# Fitting a minibinder to a DinB-like domain

The site on this DinB-like domain-containing protein from Flavobacteriia posed a mixed chemical problem. Aromatic and aliphatic side chains lay among histidines, serines and asparagines, along with several lysines and arginines. A binder had to cover the nonpolar surface without stranding polar groups away from water or a partner.

Target sequence: MTKLQLILDQLGSHIPDFEKTNPVVSQSTIGWQIDNSLLVINNVVDRLKDSDSKNYKWKFNKYRILIRITNTIPRGKVRVPKSVKPIDVATIEELKTKLELARKNIADIPTLPANSYFTHPFFGDLNVKPAIWFLKLHTKHHLKIIEDILNK

Starting minibinder, 67 residues: GKRPPTPRERARLASFWFGVEIDPDDFARFGRRRGMDRRLAAATTDRERANAAMDVFLLYMADLRRR

Computed backbone of the complex, before any changes:
């Protein structure tokens, strides 16, 4: 199993807790954390598949280097939680469907040309290797938050 | 072309792509205090726009931690 596949399985194991909240840690549910991760995975792989790899051009981006050194995404601080619930939280069935799609998409990544790419609005164009790095970084970010929701 | 994103739209992009919870109104106020709307409007390349957007994001997240 690849590391990304293991991280995805870990994320999916939390689907039964999708309604759980902890306002000290996050204004959102565990379900929101899972849904955002799955939407990003599926969106990135779709863009990799749709890209014309001949058009990929490497460009220096200092923030890729900075974030790679820290290997973390910064968190916000929850200051004043509102009682307003997120209205568009995914259902358990939606989460399961997105998870199965993400498993298939991740399994498809090795079949793509190495210069398949997507445009990250903050990092610029990422081909397959840095795209995998980003997906691991992003999904681990949500896993750490989920663990904090459950344990703090 | 296309219009540059508003501060609120930039907050939603950051929330989606980084999985962070951002109050769009607070983010917009922060960006105005730091002159980021002017900096983004002055950007002439995609690289300059991406750099400015990331600077604002990192500065904003640091400010949230200090509050």

All structures and outcomes here were computed by a structure prediction model rather than measured, and real binding may differ. Each trial made one replacement in the best design so far and was compared with that design.

## Helix 1 and the target's aromatic cluster

The first trial was W17F. In binder helix 1, W17 lay against target V44, R47, F118, H120, P121 and F134. Predicted affinity was lower with phenylalanine, and the binder could not be placed reliably. The smaller ring probably could not span this broad patch as the indole had.

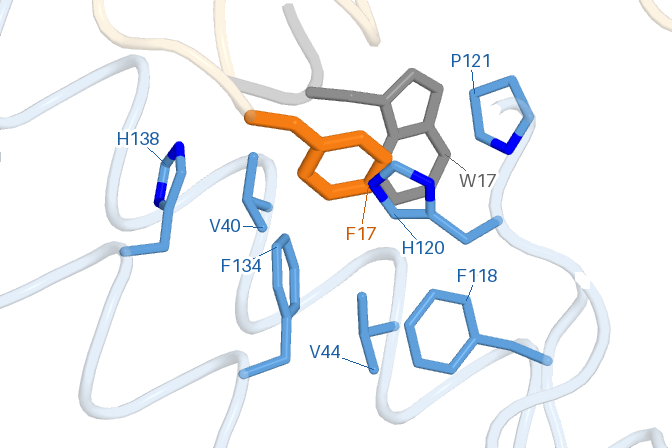
W17F, with the old side chain in gray, the new one in orange and target residues, including V44, F118, H120 and F134, in blue. Only one of the repeated predictions is pictured each time, with dashes for its possible hydrogen bonds; the description keeps to bonds found in a majority of the models.

W17S exchanged the same indole, nestled against target F118 and F134, for a short polar side chain. This variant was expected to be a weaker binder, and its position on the target was uncertain. Both results suggested that position 17 needed a large nonpolar surface.

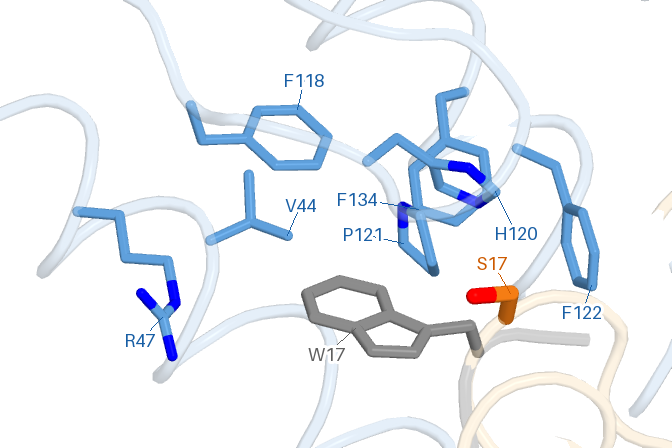
W17S near target V44, R47, F118, H120 and F134.

F18I altered the neighboring binder residue, whose ring touched target I73, H120, F122 and F123 while its backbone hydrogen-bonded to H141. The predicted effect was negative, and no dependable binding arrangement emerged. Isoleucine is also hydrophobic, so the reach and flat shape of phenylalanine likely mattered among the target's rings.

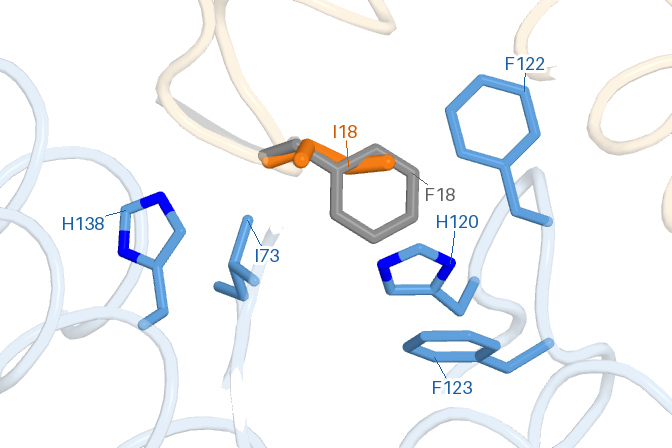
F18I among target I73, H120, F122 and F123.

## Along helix 4

N51S shortened a residue of binder helix 4 that rested on target Y63. Predicted affinity was essentially unchanged, and asparagine stayed. Serine only grazed target K62 and Y63, suggesting that the original contact had contributed little.

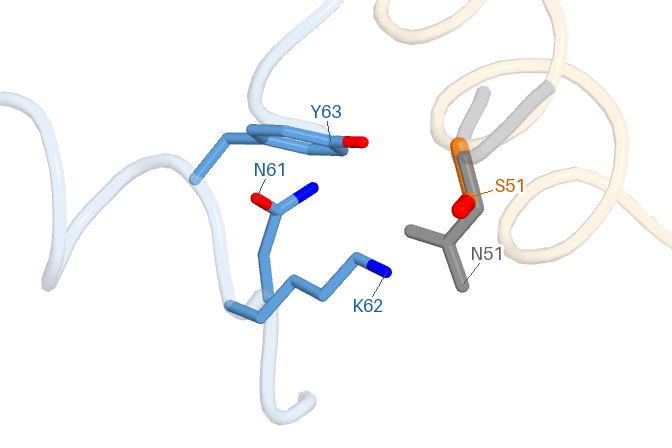
N51S beside target N61, K62 and Y63.

F57E put a carboxylate where the binder's phenyl ring had covered target P74. The modelled interface deteriorated, leaving no trustworthy picture of the contacts. Aromatic faces pair well with proline rings, and glutamate presumably gave up that pairing while being costly to remove from water.

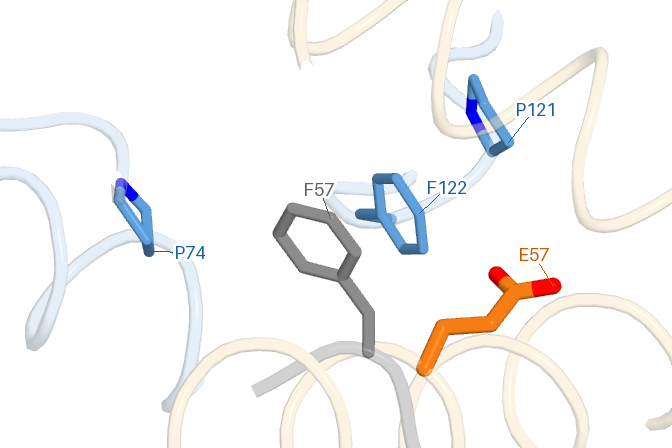
F57E with target P74, P121 and F122.

R65M removed a positive charge near the binder's C terminus, where arginine had only brushed target R75 and K77. Predicted affinity was lower, and the binder's placement became uncertain. The sparse original contacts did not explain this result.

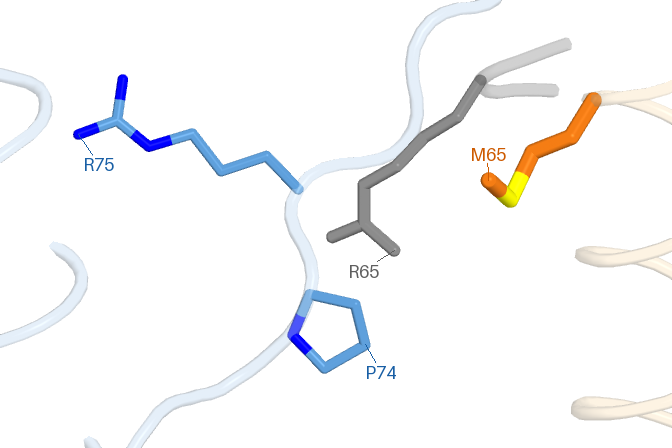
R65M near target P74 and R75.

In L58M, a binder leucine lying against target Y63 became a longer, more flexible methionine. The predicted effect was neutral, so leucine remained. Methionine reached target P74 as well as Y63, and binder E21 and D23 gained contacts with target V78 and P81, respectively, while binder N51 lost its contact with Y63. These changes may have been unimportant or may have offset one another.

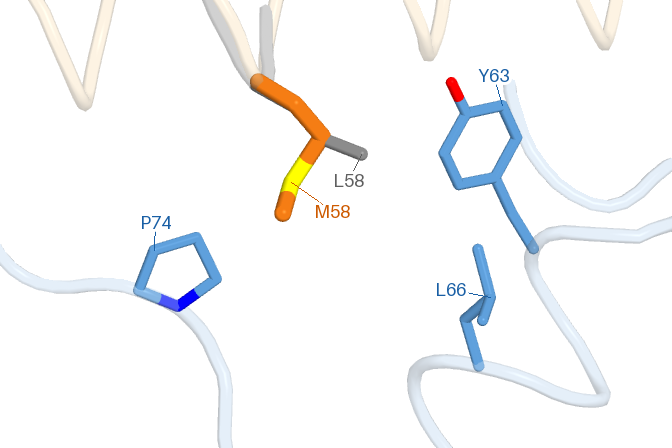
L58M with target Y63, L66 and P74.

R47E reversed the charge of the binder's own R47, which had made only glancing contact with target F60. Predicted affinity was higher, and the replacement was carried forward. Glutamate settled against F60 and binder M54 reached target I67, although binder N51 and R67 no longer lay against target Y63 and R79, respectively. With target K59 and K62 nearby, a plausible reason was that electrostatic repulsion had given way to attraction.

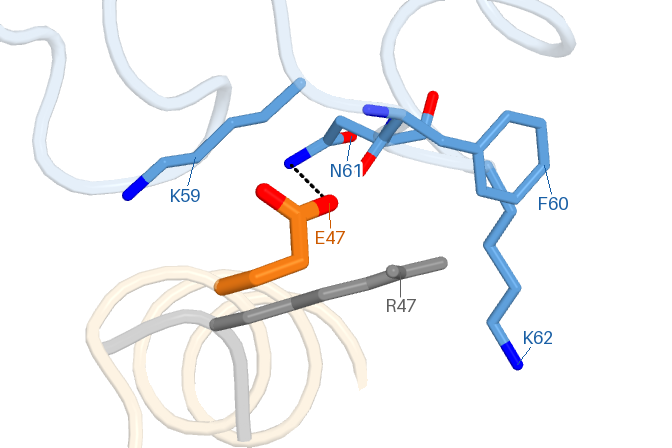
R47E beside target K59, F60, N61 and K62.

## The loop after helix 1 and the middle of helix 4

E21T was tried on the design carrying R47E. The binder's loop glutamate had hydrogen-bonded to target S26 and S28 and to the backbone of Q27 and S28. The variant was expected to be a weaker binder. Threonine kept a hydrogen bond to S28 and touched target V80 and V84, while binder D23 met V84 and binder N51 met target K62. The added packing apparently could not make up for the polar network that the longer carboxylate had supported.

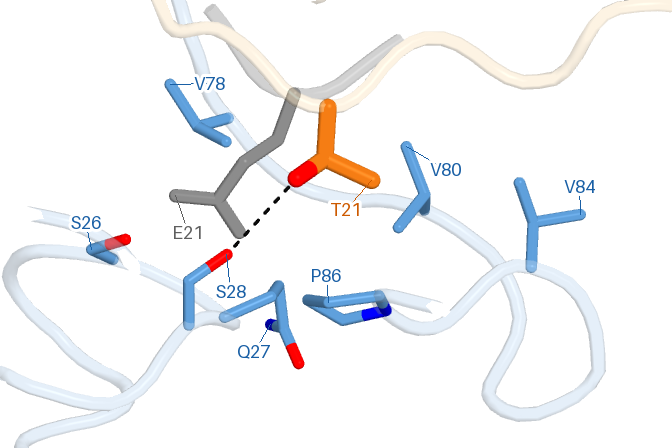
E21T with target S26, Q27, S28, V80 and V84.

L58Y placed an aromatic ring where binder leucine touched target Y63. The modelled interface was about as good as before, and the replacement was not kept. Tyrosine contacted target Y63, L66, I67 and P74. Binder L13 also reached target F122 and binder D55 formed a salt bridge with target K62, but binder M54 lost I67. As with methionine, wider contact brought no advantage, perhaps because leucine already supplied the packing that mattered.

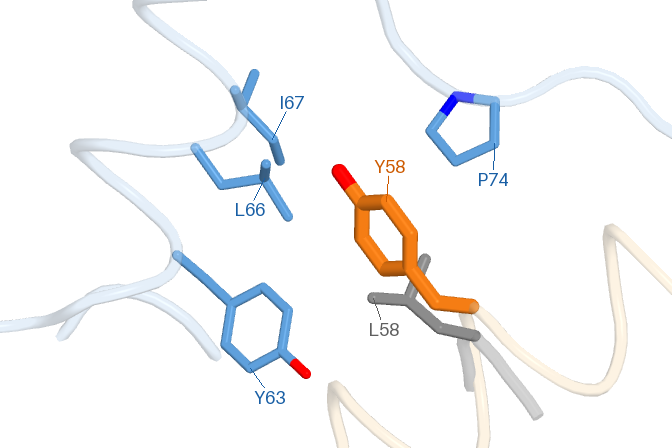
L58Y among target Y63, L66, I67 and P74.

## Helix 1 and its adjoining loop

A14W greatly enlarged a binder residue whose methyl group touched target F122. The predicted effect was negative. Tryptophan still contacted only F122. In helix 4, binder N51 regained target Y63, while binder M54 and D55 lost their packing against target I67 and Y63, respectively. The rigid indole may have been too bulky to fit without shifting the binder.

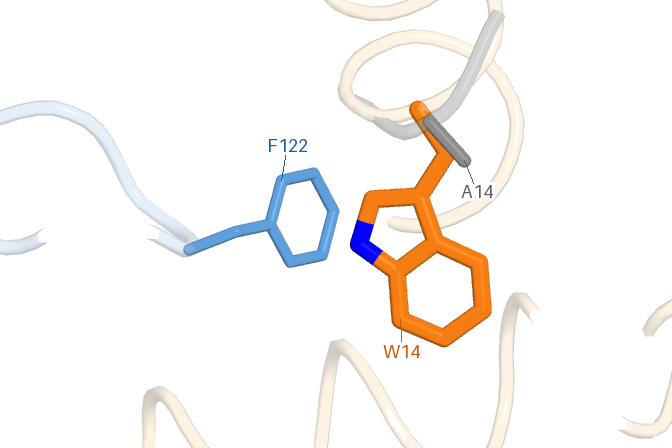
A14W against target F122.

F16M replaced a binder ring that lay on target L39 and V40, at a position whose backbone hydrogen-bonded to target N36. Predicted affinity was far lower, with no reliable placement of the binder. A slender, flexible chain probably filled this space less well than a phenyl ring.

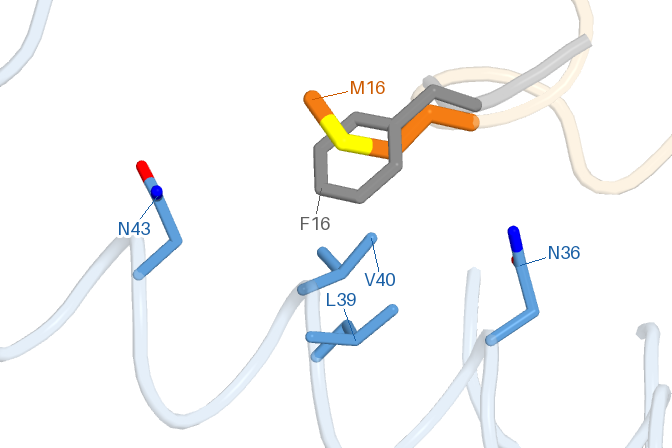
F16M near target N36, L39, V40 and N43.

F16W offered a larger ring to the same surface on target L39 and V40. The modelled interface deteriorated sharply, and the binding geometry was again in doubt. Together, these trials pointed to a close requirement for shape at position 16 that neither hydrophobicity nor aromatic character alone could satisfy.

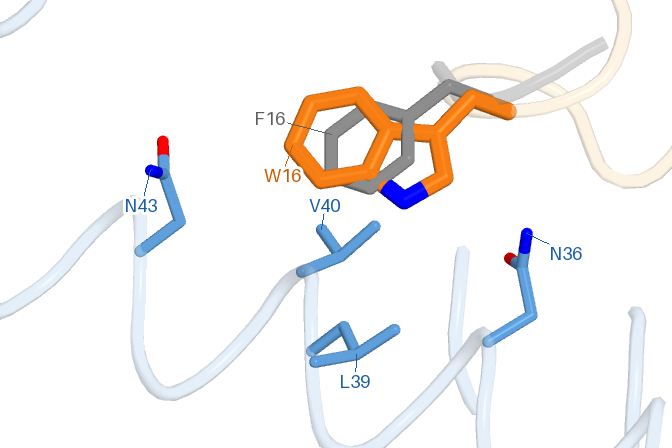
F16W near target N36, L39, V40 and N43.

A14L exchanged the binder's methyl group beside target F122 for a medium-sized branched chain. This design was expected to be a much stronger binder, and A14L joined R47E in the best design so far. Leucine lay against F122, as did binder L13. Binder E47 gained a salt bridge with target K59, and a backbone hydrogen bond linked binder N51 to target Y63, though binder M54 lost target I67. Leucine likely filled space that alanine had left empty, without the crowding of tryptophan.

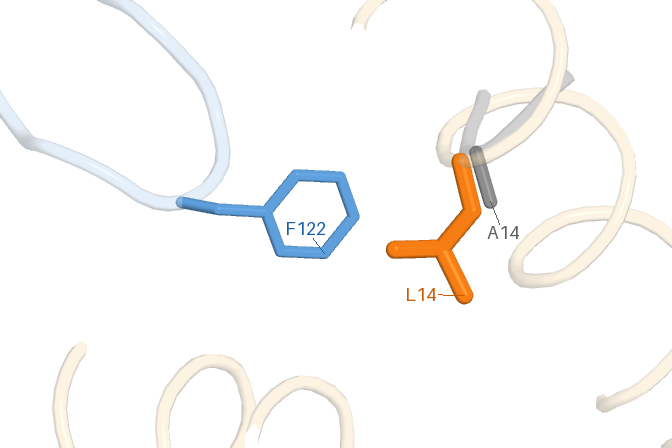
A14L against target F122.

G19S added a side chain just after binder helix 1, where the glycine backbone hydrogen-bonded to target H141. The predicted effect was strongly negative. Serine formed hydrogen bonds with target N36, H138 and H142, and binder D55 paired with target K62. However, the bond to H141 disappeared, and binder W17 and A50 lost contact with target R47 and F122, respectively. Glycine's small size or backbone freedom probably allowed a fit worth more than the new hydrogen bonds.

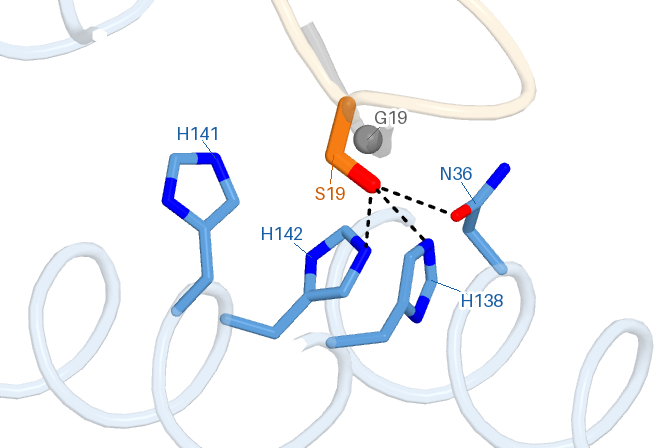
G19S among target N36, H138, H141 and H142.

R10Y changed a helix 1 arginine that had scarcely reached target F122. The modelled interface improved, and the replacement was kept alongside A14L and R47E. Tyrosine rested against F122, and binder R65 gained contact with target G76. The ring plausibly extended the nonpolar cover that binder L13 and L14 gave to F122.

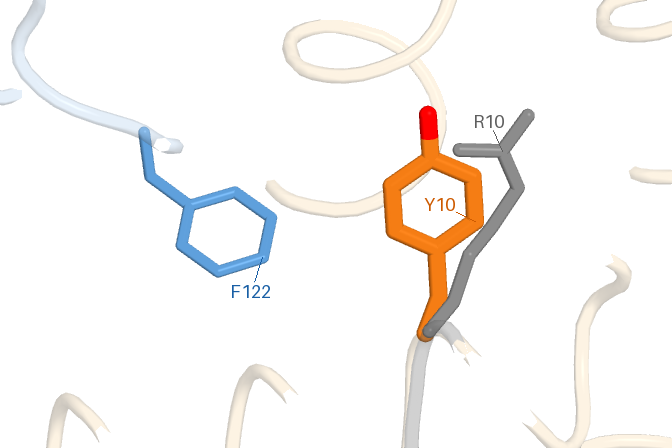
R10Y beside target F122.

L14R put a charged side chain in place of the binder leucine lying on target F122. Predicted affinity was much lower, and the complex could not be modelled with confidence. Arginine probably disrupted the packing and brought charge into a nonpolar space. Of the residues tried here, leucine seemed to match both its size and its chemistry best.

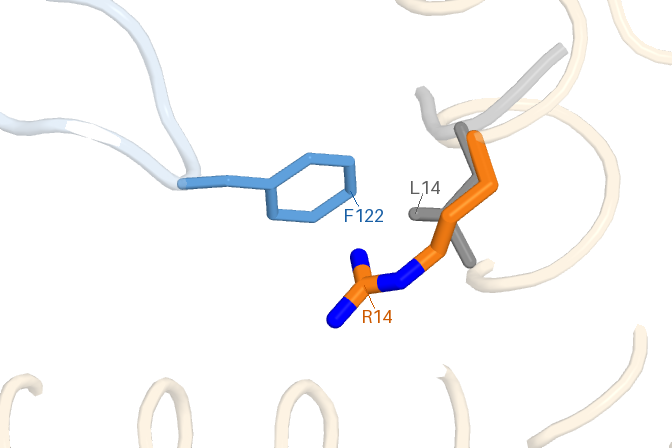
L14R beside target F122.

## The whole interface

The best design overall carried R10Y/A14L/R47E. Its predicted affinity was far higher than that of the starting design, and its interface was modelled with confidence.

Final sequence: GKRPPTPREYARLLSFWFGVEIDPDDFARFGRRRGMDRRLAAATTDEERANAAMDVFLLYMADLRRR

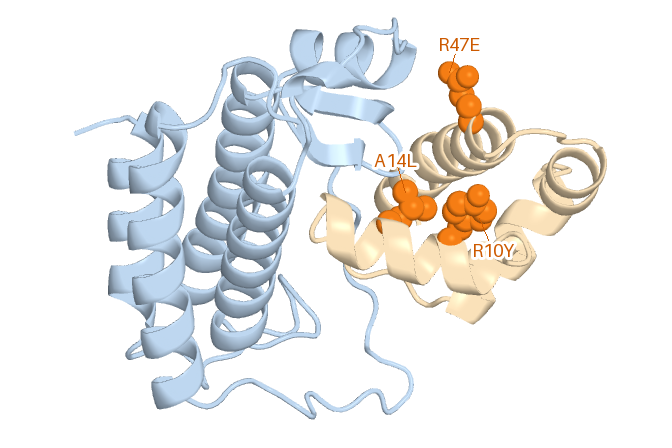
The final complex, with the target in pale blue, the binder in pale orange and the side chains changed by R10Y/A14L/R47E as orange spheres.

The predictions favored a closely fitted aromatic core on binder helix 1: F16 on target L39 and V40, W17 across the patch around target F118 and F134, and F18 among target I73, H120, F122 and F123. Around target F122, they preferred a medium-sized aliphatic residue at binder position 14 and tyrosine at 10. In the following binder loop, they favored glycine at 19 against the target's histidines and glutamate at 21 for hydrogen bonds with target S26 to S28.

On binder helix 4, the predictions favored an acidic residue at 47 near target K59, phenylalanine at 57 over target P74, and arginine at 65, which in the final model hydrogen-bonded to the backbone of target R75. Positions 51 and 58 tolerated the replacements tried. The changes to avoid, by these predictions, were reshaping the aromatic residues at 16 to 18, adding a side chain at 19, shortening the glutamate at 21, placing charge at 14 or 57, and overfilling position 14.